Client: The target is a bacterial antibiotic biosynthesis monooxygenase: MGEIIVNAVLTVKAGLADQVFPILSTVYKATQNEPGCLRYTLHQSIENEHQFMLYEVYQDEAALEAHIASDHYKAYREQIELYLEDRQVTKYVEMTF

My starting antibody Fv, numbered sequentially along each chain, is: VH: QVQLQESGPGLVKPSETLSLTCTVSGFSVSRYPLHWVRQAPGKGLEWLGVITPFGTALYNTPFTSRLTISVDTSKNQFSLKLSSVTAADTAVYYCARESKDTLDHWGQGTLVTVSS VL: EIVLTQSPDFQSVTPKEKVTITCRASQSVLKNLHWYQQKPDQSPKLLIKHVSTLESGIPSRFSGSGSGTDFTLTINSLEAEDAATYYCQQDMLLPDTFGQGTKLEIK

Folding the sequences together gives this model.
């Protein structure tokens, strides 16, 4: 069982993109301190300024569970909910050839 | 090589607007968060604000009514405007780039004096 | 806002001595604390990132430690060129904040 990749696509309500910047900045920076989080990067769509994507890589399932249980994850989820139109989260494992 | 350079008038009269430009090279303003920090003579560093490549800006609380930070991607520059200045705004003003959570490159700073 | 309080404000030091500077945060910043060095008439220079990681080109006599609210910058065997003002900075929560600075002078 290898690394777990998470892709979280967030669509922010029209006109509210700048309200989520502090929320996303905090969870991004706090997550960098998690030893089991191998990568956590935030992206803004060049085609839609209200759409953001988190690309996340965890060492294993226990590392992902630790992220979800963290105070900074819970705070982010609670704070951002009112600004979101949509949130789509998908988990992946890397295919190798 | 990454470089930042502040420019603008060194003397501004009270009640007028302080306007500075940071010209960057070695990277695109569209790729990094960009900060302004100032230092009054003999004092410590004071964070003023940050702007993302997409124009989202956040300002330190005392400056929210007076400060505007903007980016010009076509000129590879970003700028600061501080309105209604007083002598308390006399400081060296620095622009800085954020990379991997730190201010890893700073401009040389420009002194702005607010005086009649 | 997270307040960072440095200690001491000023210290007169002798070359080759060990120097310790502390930074205390008003609330936890985890490991999102960084150290900057500023020599007279120069811009600040990033010294240590994320508590303990030396920036490229920084001499190994510099080290950092701590987490949460209490952090330490250590200079092992001080050199004359280390006379400067040192600032801690947190970026866990916006607005970013700096400590008030610690000035080191050579005796």
């Amino acid at each position: 069982m290898g690394e777990i990749i998470v892709n979280a696509v967030l669509t922010v309500k029209a006109g509210l993109a700048d309200q989520v910047f502090p929320i996303l900045s905090t969870v991004y920076k706090a997550t960098q301190n998690e030893p089991g989080c191998l990568r956590y990067t935030l992206h803004q769509s060049i085609e839609n300024e209200h759409q953001f994507m988190l690309y996340e890589v965890y060492q294993d399932e226990a590392a992902l569970e630790a992220h979800i249980a963290s105070d900074h994850y819970k705070a982010y989820r609670e704070q951002i909910e009112l600004y979101l139109e949509d949130r789509q989260v998908t988990k992946y494992v890397e295919m190798t050839f | 090589q990454v470089q930042l350079q502040e420019s603008g008038p060194g003397l501004v009269k009270p009640s007028e607007t302080l306007s500075l430009t940071c010209t960057v090279s070695g990277f695109s303003v569209s790729r990094y968060p960009l900060h302004w920090v100032r230092q009054a003579p003999g004092k410590g560093l004071e964070w003023l604000g940050v702007i993302t490549p997409f124009g989202t800006a956040l300002y330190n609380t005392p400056f929210t009514s007076r400060l505007t930070i903007s980016v010009d991607t076509s000129k590879n520059q970003f700028s600061l405007k501080l309105s209604s200045v007083t002598a308390a705004d006399t400081a060296v003003y620095y622009c800085a780039r954020e990379s991997k959570d730190t201010l890893d490159h700073w401009g040389q700073g420009t002194l702005v004096t607010v005086s009649s | 806002e997270i307040v960072l309080t440095q200690s001491p404000d000023f210290q007169s030091v002798t070359p080759k001595e060990k120097v310790t500077i502390t930074c205390r945060a008003s609330q936890s910043v985890l490991k999102n604390l960084h150290w900057y060095q500023q020599k007279p008439d120069q811009s600040p220079k990033l010294l240590i990132k994320h508590v303990s990681t030396l920036e490229s080109g920084i001499p190994s006599r510099f080290s950092g430690s701590g987490s949460g609210t209490d952090f330490t910058l250590t200079i092992n065997s001080l050199e004359a060129e280390d006379a400067a003002t040192y600032y801690c900075q947190q970026d866990m929560l916006l607005p970013d904040t700096f400590g008030q600075g610690t000035k080191l002078e050579i005796k």

How does it sit?

Consultant: All structures and binding effects here are computed rather than measured. Heavy-chain CDR2 covers target Asp18, Phe21, Pro22 and Gln44. The light chain follows the helical surface from target Phe21 to Asn33, while heavy-chain Glu98 and light-chain Asp91 form salt bridges with target Lys29.

Client: Does affinity rise or fall with light-chain asparagine in place of Lys31 and tryptophan in place of Asp96?

Consultant: Predicted affinity falls. Light-chain Lys31 makes a backbone hydrogen bond to target Asn33, and light-chain Asp96 grazes target Lys29. The mutant cannot be placed reliably, so the cause is unclear.

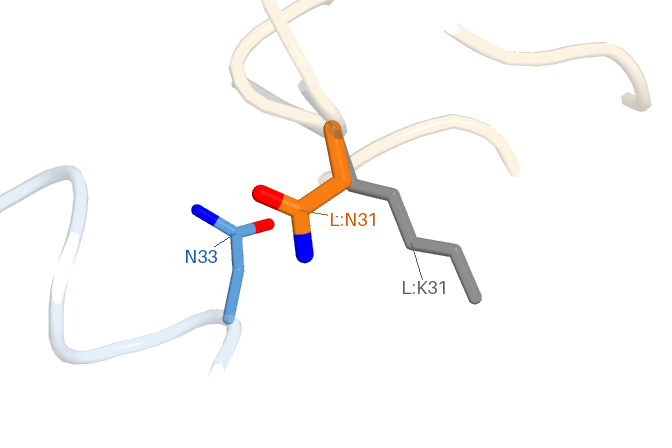
Light-chain asparagine in place of Lys31, overlaid on the earlier pose near target Asn33, with old side chain gray, new orange and target blue. Only one of the repeated predictions is pictured each time, with dashes for its possible hydrogen bonds; the text goes by what most predictions agree on, which may be fewer bonds.

Client: Evaluate heavy-chain glutamate in place of Thr56 and phenylalanine in place of Leu58: better, worse or equivalent?

Consultant: A worse predicted binder, with an uncertain pose. The original threonine rests against target Asp18 and Phe21, the leucine against target Phe21 and Pro22. Glutamate may repel that aspartate, though neither substitution is isolated.

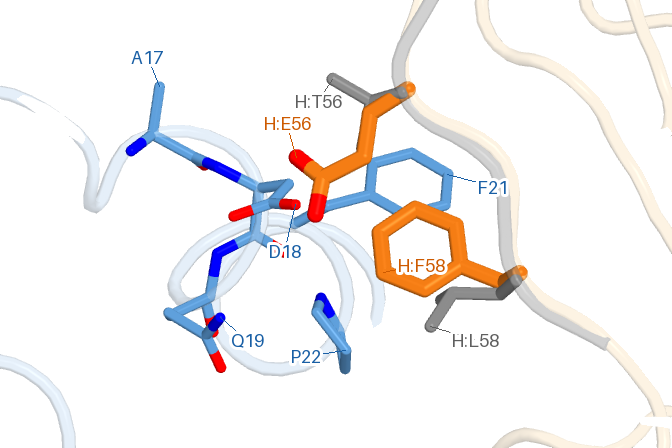
Heavy-chain glutamate in place of Thr56 and phenylalanine in place of Leu58, overlaid on the earlier pose near target Asp18, Phe21 and Pro22.

Client: Is binding impaired by heavy-chain leucine in place of Phe54 and tyrosine in place of Leu58?

Consultant: No, predicted binding is greatly enhanced, making this mutant the incumbent. Heavy-chain position 54 still meets target Gln44, and position 58 target Phe21 and Pro22. An aromatic side chain may suit those two rings, but either substitution could be responsible.

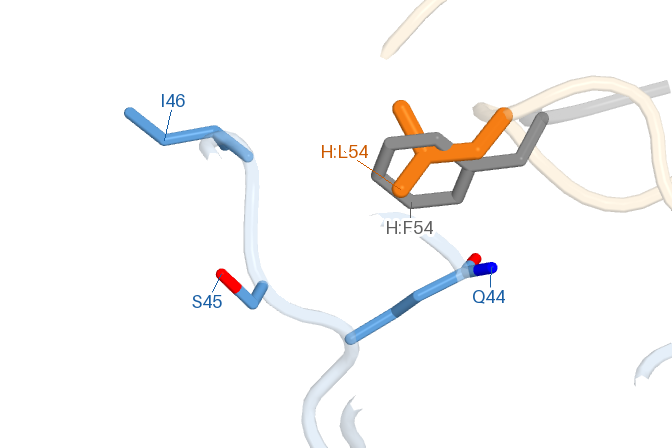
Heavy-chain leucine in place of Phe54, beside target Gln44, Ser45 and Ile46.

Client: Are heavy-chain phenylalanine in place of Val50 and asparagine in place of Ala57 bad news?

Consultant: Very bad news for predicted binding. The valine contacts target Phe21, while the alanine only brushes target Asp18. No dependable pose emerges, perhaps because the added ring crowds the interface.

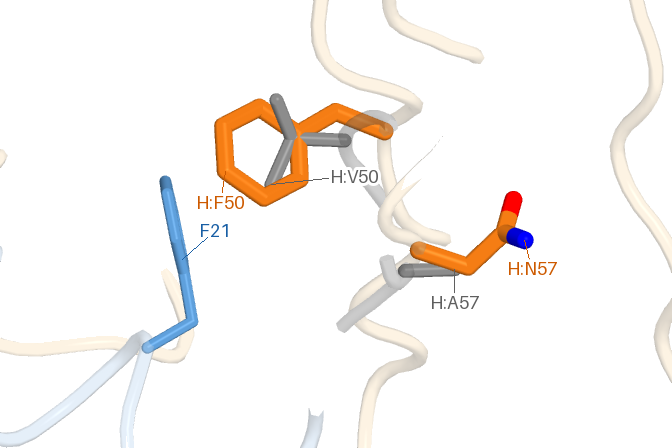
Heavy-chain phenylalanine in place of Val50 and asparagine in place of Ala57, with target Phe21.

Client: Is light-chain leucine in place of Met92, with valine in place of Leu93, better, worse or the same?

Consultant: Predicted better, and both carry forward. Light-chain Leu92 keeps the backbone hydrogen bond to target Thr26 and adds packing against target Thr26, Lys29 and Ala30. That may outweigh light-chain Leu30 and Lys31 losing contact with target Asn33. Light-chain position 93 stays peripheral.

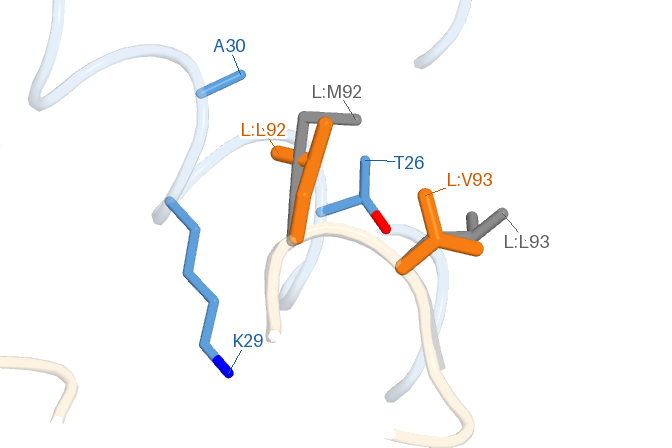
Light-chain leucine in place of Met92 and valine in place of Leu93, beside target Thr26, Lys29 and Ala30.

Client: Is affinity gained or lost with methionine in place of heavy-chain Val50 and glutamine in place of light-chain Leu92?

Consultant: Much predicted affinity is lost, and the pose is unresolved. Methionine may be too long beside target Phe21, or glutamine too polar for the leucine's patch.

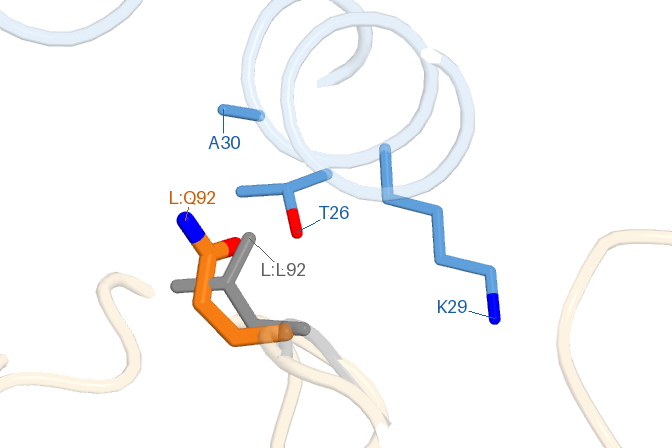
Light-chain glutamine in place of Leu92, overlaid on the earlier pose near target Thr26, Lys29 and Ala30.

Client: How do you rate tyrosine in place of heavy-chain Thr52 with isoleucine in place of light-chain Asp91?

Consultant: A far worse predicted binder. Isoleucine keeps the backbone hydrogen bond to target Lys29 but cannot form the salt bridge. Tyrosine contacts target Phe21 as threonine does, yet light-chain Leu94 loses that ring. Lost charge pairing and added bulk could both matter.

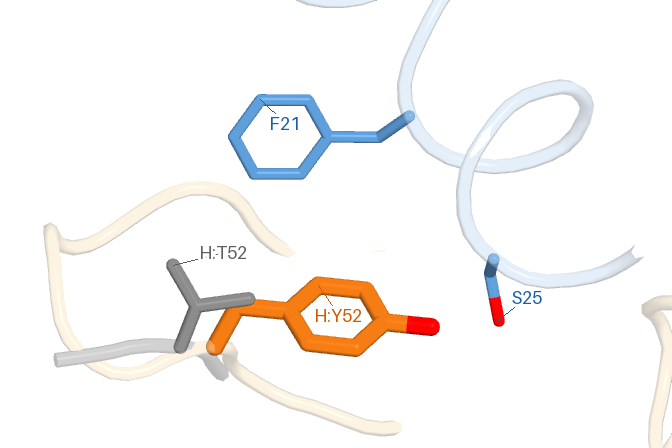
Heavy-chain tyrosine in place of Thr52, beside target Phe21 and Ser25.

Client: Do light-chain serine in place of Asn32 and tyrosine in place of Leu92 impair binding?

Consultant: Yes, in the predictions. Serine loses the asparagine's hydrogen bonds to target Asn33 and the target Lys29 backbone. Tyrosine retains the leucine's packing but not its backbone bond to target Thr26. Heavy-chain Glu98 also loses its salt bridge.

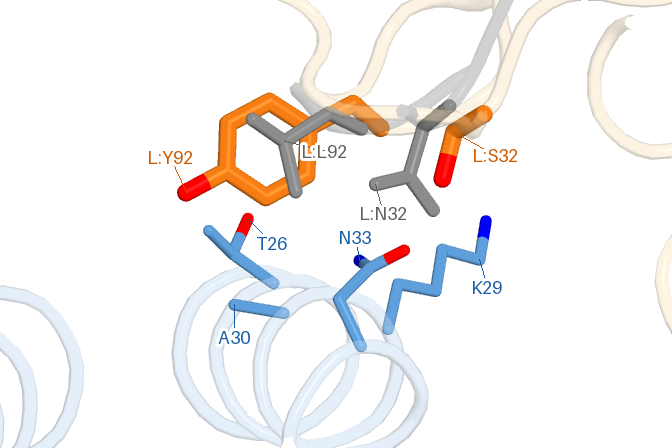
Light-chain serine in place of Asn32 and tyrosine in place of Leu92, beside target Thr26, Lys29, Ala30 and Asn33.

Client: Is glutamate in place of heavy-chain Asp101, with histidine in place of light-chain Val93, bad news?

Consultant: Neither good nor bad as modelled, so the incumbent stays. Glutamate trades the aspartate's packing and salt bridge at target Lys29 for contacts with target Tyr28 and Gln32, possibly an even exchange. Histidine, like valine, scarcely reaches target Thr26.

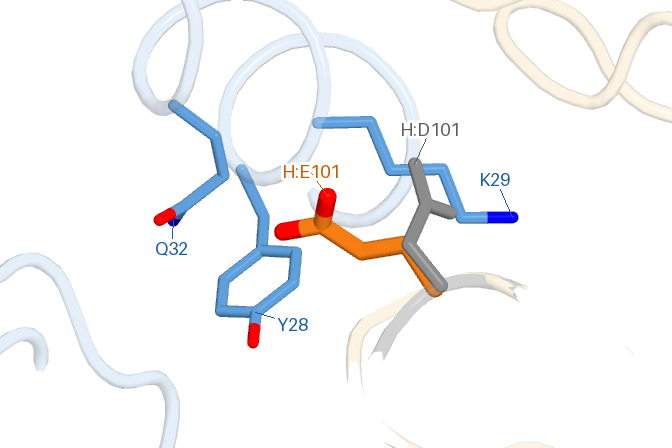
Heavy-chain glutamate in place of Asp101, beside target Tyr28, Lys29 and Gln32.

Client: How does tyrosine in place of heavy-chain Asp101, with tryptophan in place of light-chain Leu94, compare with the incumbent?

Consultant: Predicted far worse, without a trustworthy pose. Target Lys29 loses an acidic partner, and tryptophan may be too large where the leucine meets target Phe21 and Pro22.

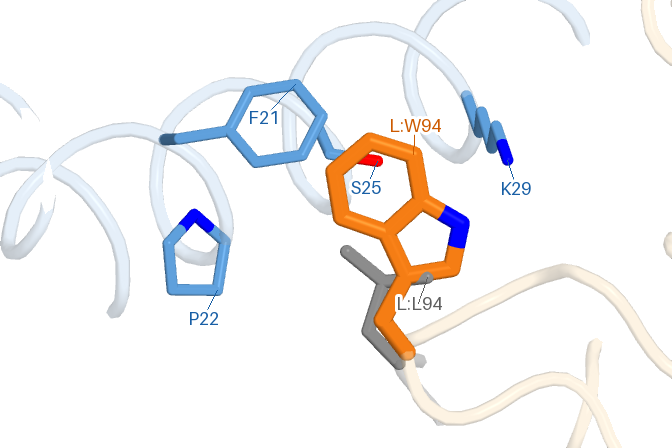
Light-chain tryptophan in place of Leu94, overlaid on the earlier pose near target Phe21, Pro22, Ser25 and Lys29.

Client: Do light-chain tyrosine in place of Asn32 and histidine in place of Leu92 raise or lower affinity?

Consultant: Computed affinity drops sharply. The asparagine's hydrogen bonds and the leucine's packing converge around target Lys29, where two rings may fit poorly. With no settled pose, that remains conjecture.

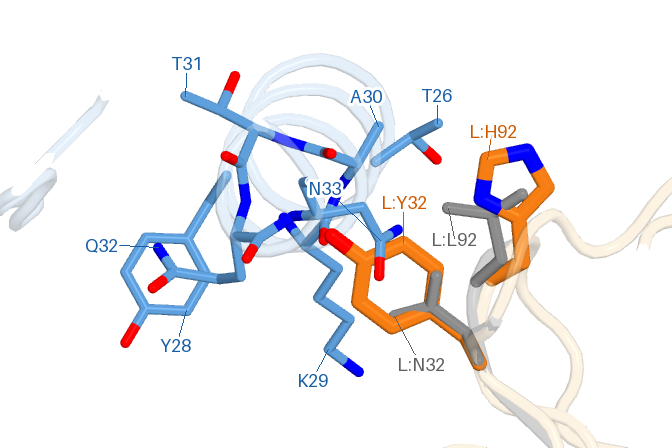
Light-chain tyrosine in place of Asn32 and histidine in place of Leu92, overlaid on the earlier pose near target Thr26, Lys29 and Asn33.

Client: Evaluate methionine in place of heavy-chain Asp101 and tyrosine in place of light-chain Asp91.

Consultant: A far worse predicted binder, with no reliable placement. Both aspartates form salt bridges with target Lys29, so replacing them probably leaves its charge poorly compensated.

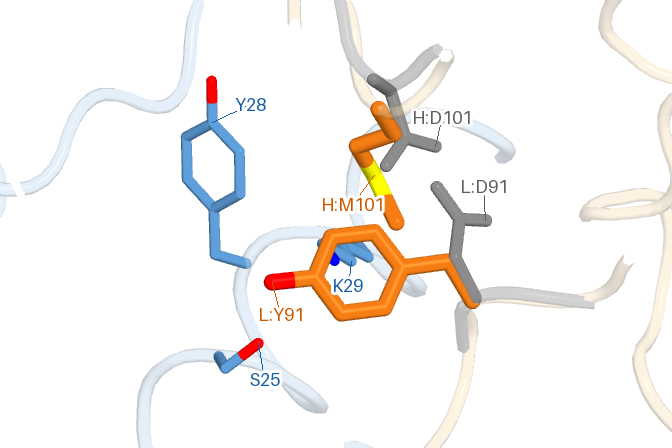
Methionine in place of heavy-chain Asp101 and tyrosine in place of light-chain Asp91, overlaid on the earlier pose near target Ser25, Tyr28 and Lys29.

Client: Does binding suffer with tryptophan in place of heavy-chain Tyr58 and threonine in place of light-chain Asn32?

Consultant: Yes, modelled binding suffers. Tryptophan still covers target Phe21 and Pro22. Threonine keeps the hydrogen bond to target Asn33, which light-chain Leu30 now touches, but misses the target Lys29 backbone, a plausible cost.

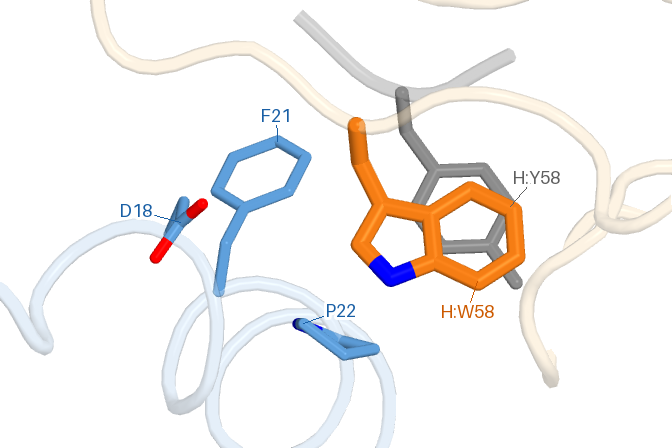
Heavy-chain tryptophan in place of Tyr58, beside target Asp18, Phe21 and Pro22.

Client: Are glutamate in place of heavy-chain Thr102 and tyrosine in place of light-chain Asn32 bad news?

Consultant: Very bad, by prediction. Tyrosine lies against target Lys29 and preserves the bond to its backbone, but loses the one to target Asn33. Heavy-chain position 102 has no consistent target contact either way, so contacts cannot explain any part it plays.

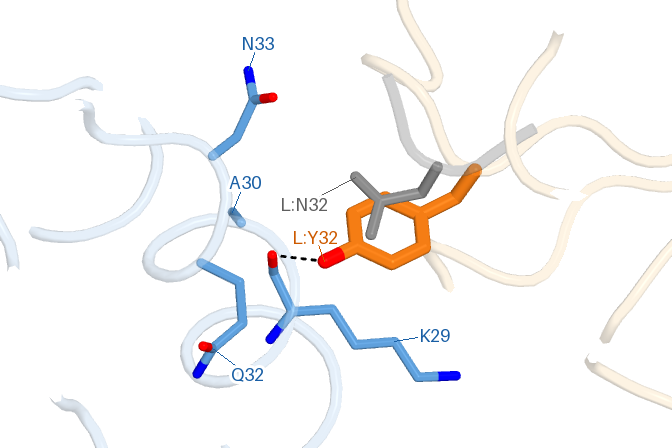
Light-chain tyrosine in place of Asn32, beside target Lys29, Ala30, Gln32 and Asn33.

Client: Is heavy-chain leucine in place of Pro33, with phenylalanine in place of Tyr58, better, worse or the same?

Consultant: Predicted far better, and it becomes the incumbent. Leucine reaches target Phe21, whereas proline makes no stable contact, and phenylalanine keeps the packing against target Phe21 and Pro22. Heavy-chain Thr52 and Thr56 gain hydrogen bonds to target Gln44, and heavy-chain Ala57 a backbone bond to target Asp18. Together the substitutions may seat CDR2 more snugly.

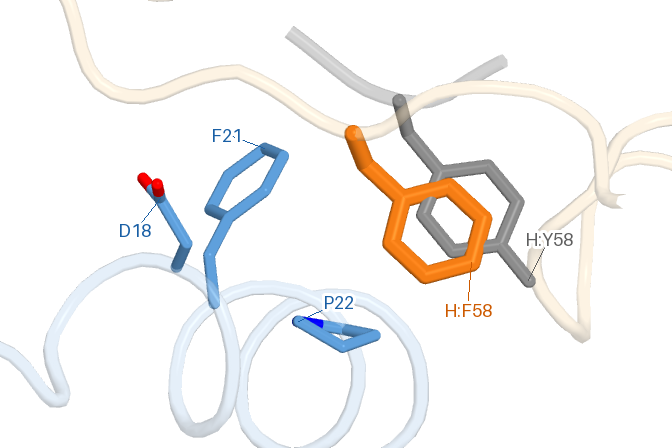
Heavy-chain phenylalanine in place of Tyr58, beside target Asp18, Phe21 and Pro22.

Client: Does a mutant with heavy-chain alanine in place of Thr56 and glutamine in place of Glu98 gain or lose affinity?

Consultant: It is expected to lose a great deal. Alanine gives up most packing around target Ala17, Asp18 and Phe21, and the newly gained hydrogen bonds disappear. Neutral glutamine forfeits the salt bridge to target Lys29, against which heavy-chain Asp101 also stops packing. Either site could dominate.

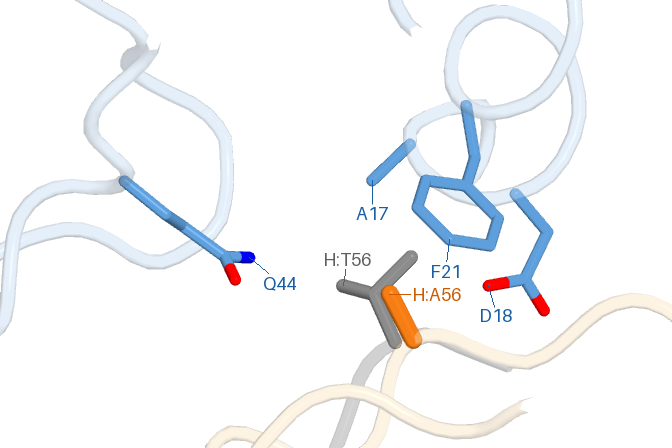
Heavy-chain alanine in place of Thr56, beside target Ala17, Asp18, Phe21 and Gln44.

Client: Evaluate heavy-chain isoleucine in place of Leu54 and asparagine in place of Ala57.

Consultant: About equivalent in predicted binding, so the incumbent stays. Isoleucine retains target Gln44 and Ile46 and adds Glu49, while light-chain Asn32 gains packing against target Lys29, without evident benefit. Heavy-chain Asn57 preserves the backbone bond to target Asp18, which needs no particular side chain.

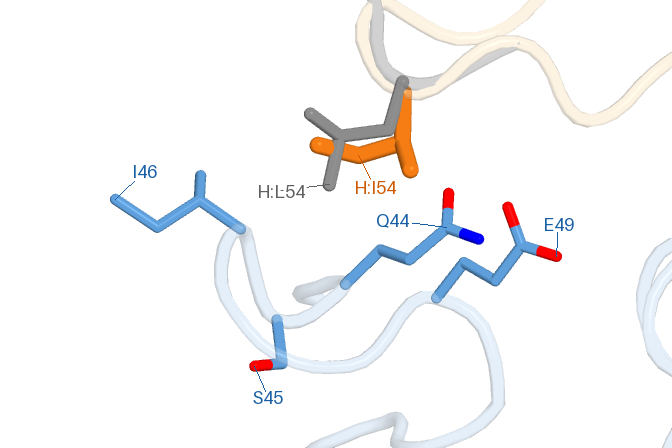
Heavy-chain isoleucine in place of Leu54, beside target Gln44, Ile46 and Glu49.

Client: Which design ranks best overall?

Consultant: The one carrying heavy-chain Leu33, Leu54 and Phe58 with light-chain Leu92 and Val93, predicted to bind far better than the start: VH: QVQLQESGPGLVKPSETLSLTCTVSGFSVSRYLLHWVRQAPGKGLEWLGVITPLGTAFYNTPFTSRLTISVDTSKNQFSLKLSSVTAADTAVYYCARESKDTLDHWGQGTLVTVSS VL: EIVLTQSPDFQSVTPKEKVTITCRASQSVLKNLHWYQQKPDQSPKLLIKHVSTLESGIPSRFSGSGSGTDFTLTINSLEAEDAATYYCQQDLVLPDTFGQGTKLEIK

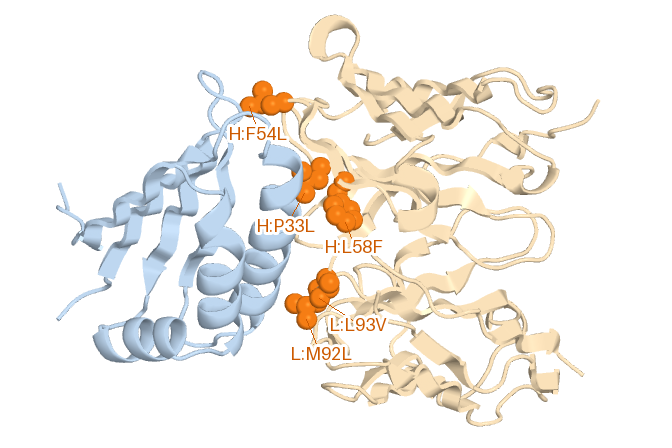
The final complex, with target pale blue, binder pale orange and side chains differing from the start as orange spheres.

Client: What does this target want from a binder?

Consultant: Around target Phe21 and Pro22, the predictions favor an aromatic at heavy-chain position 58 among modest aliphatic side chains: heavy-chain Leu33 and Val50, and light-chain Leu94. Heavy-chain Thr52 and Thr56 combine packing with hydrogen bonds to target Gln44, which heavy-chain Leu54 also touches.

Around target Lys29, they favor acids at heavy-chain 98 and light-chain 91, while the salt bridge from heavy-chain Asp101 looks more negotiable. Light-chain Leu92 supplies nonpolar packing, and light-chain Asn32 an amide linking the target Lys29 backbone and Asn33.

Because substitutions come in pairs, each preference is an inference. Still, the predictions argue against removing those acids, replacing light-chain Asn32 or heavy-chain Thr56, or adding bulk at heavy-chain 50 and 52 or light-chain 92 and 94.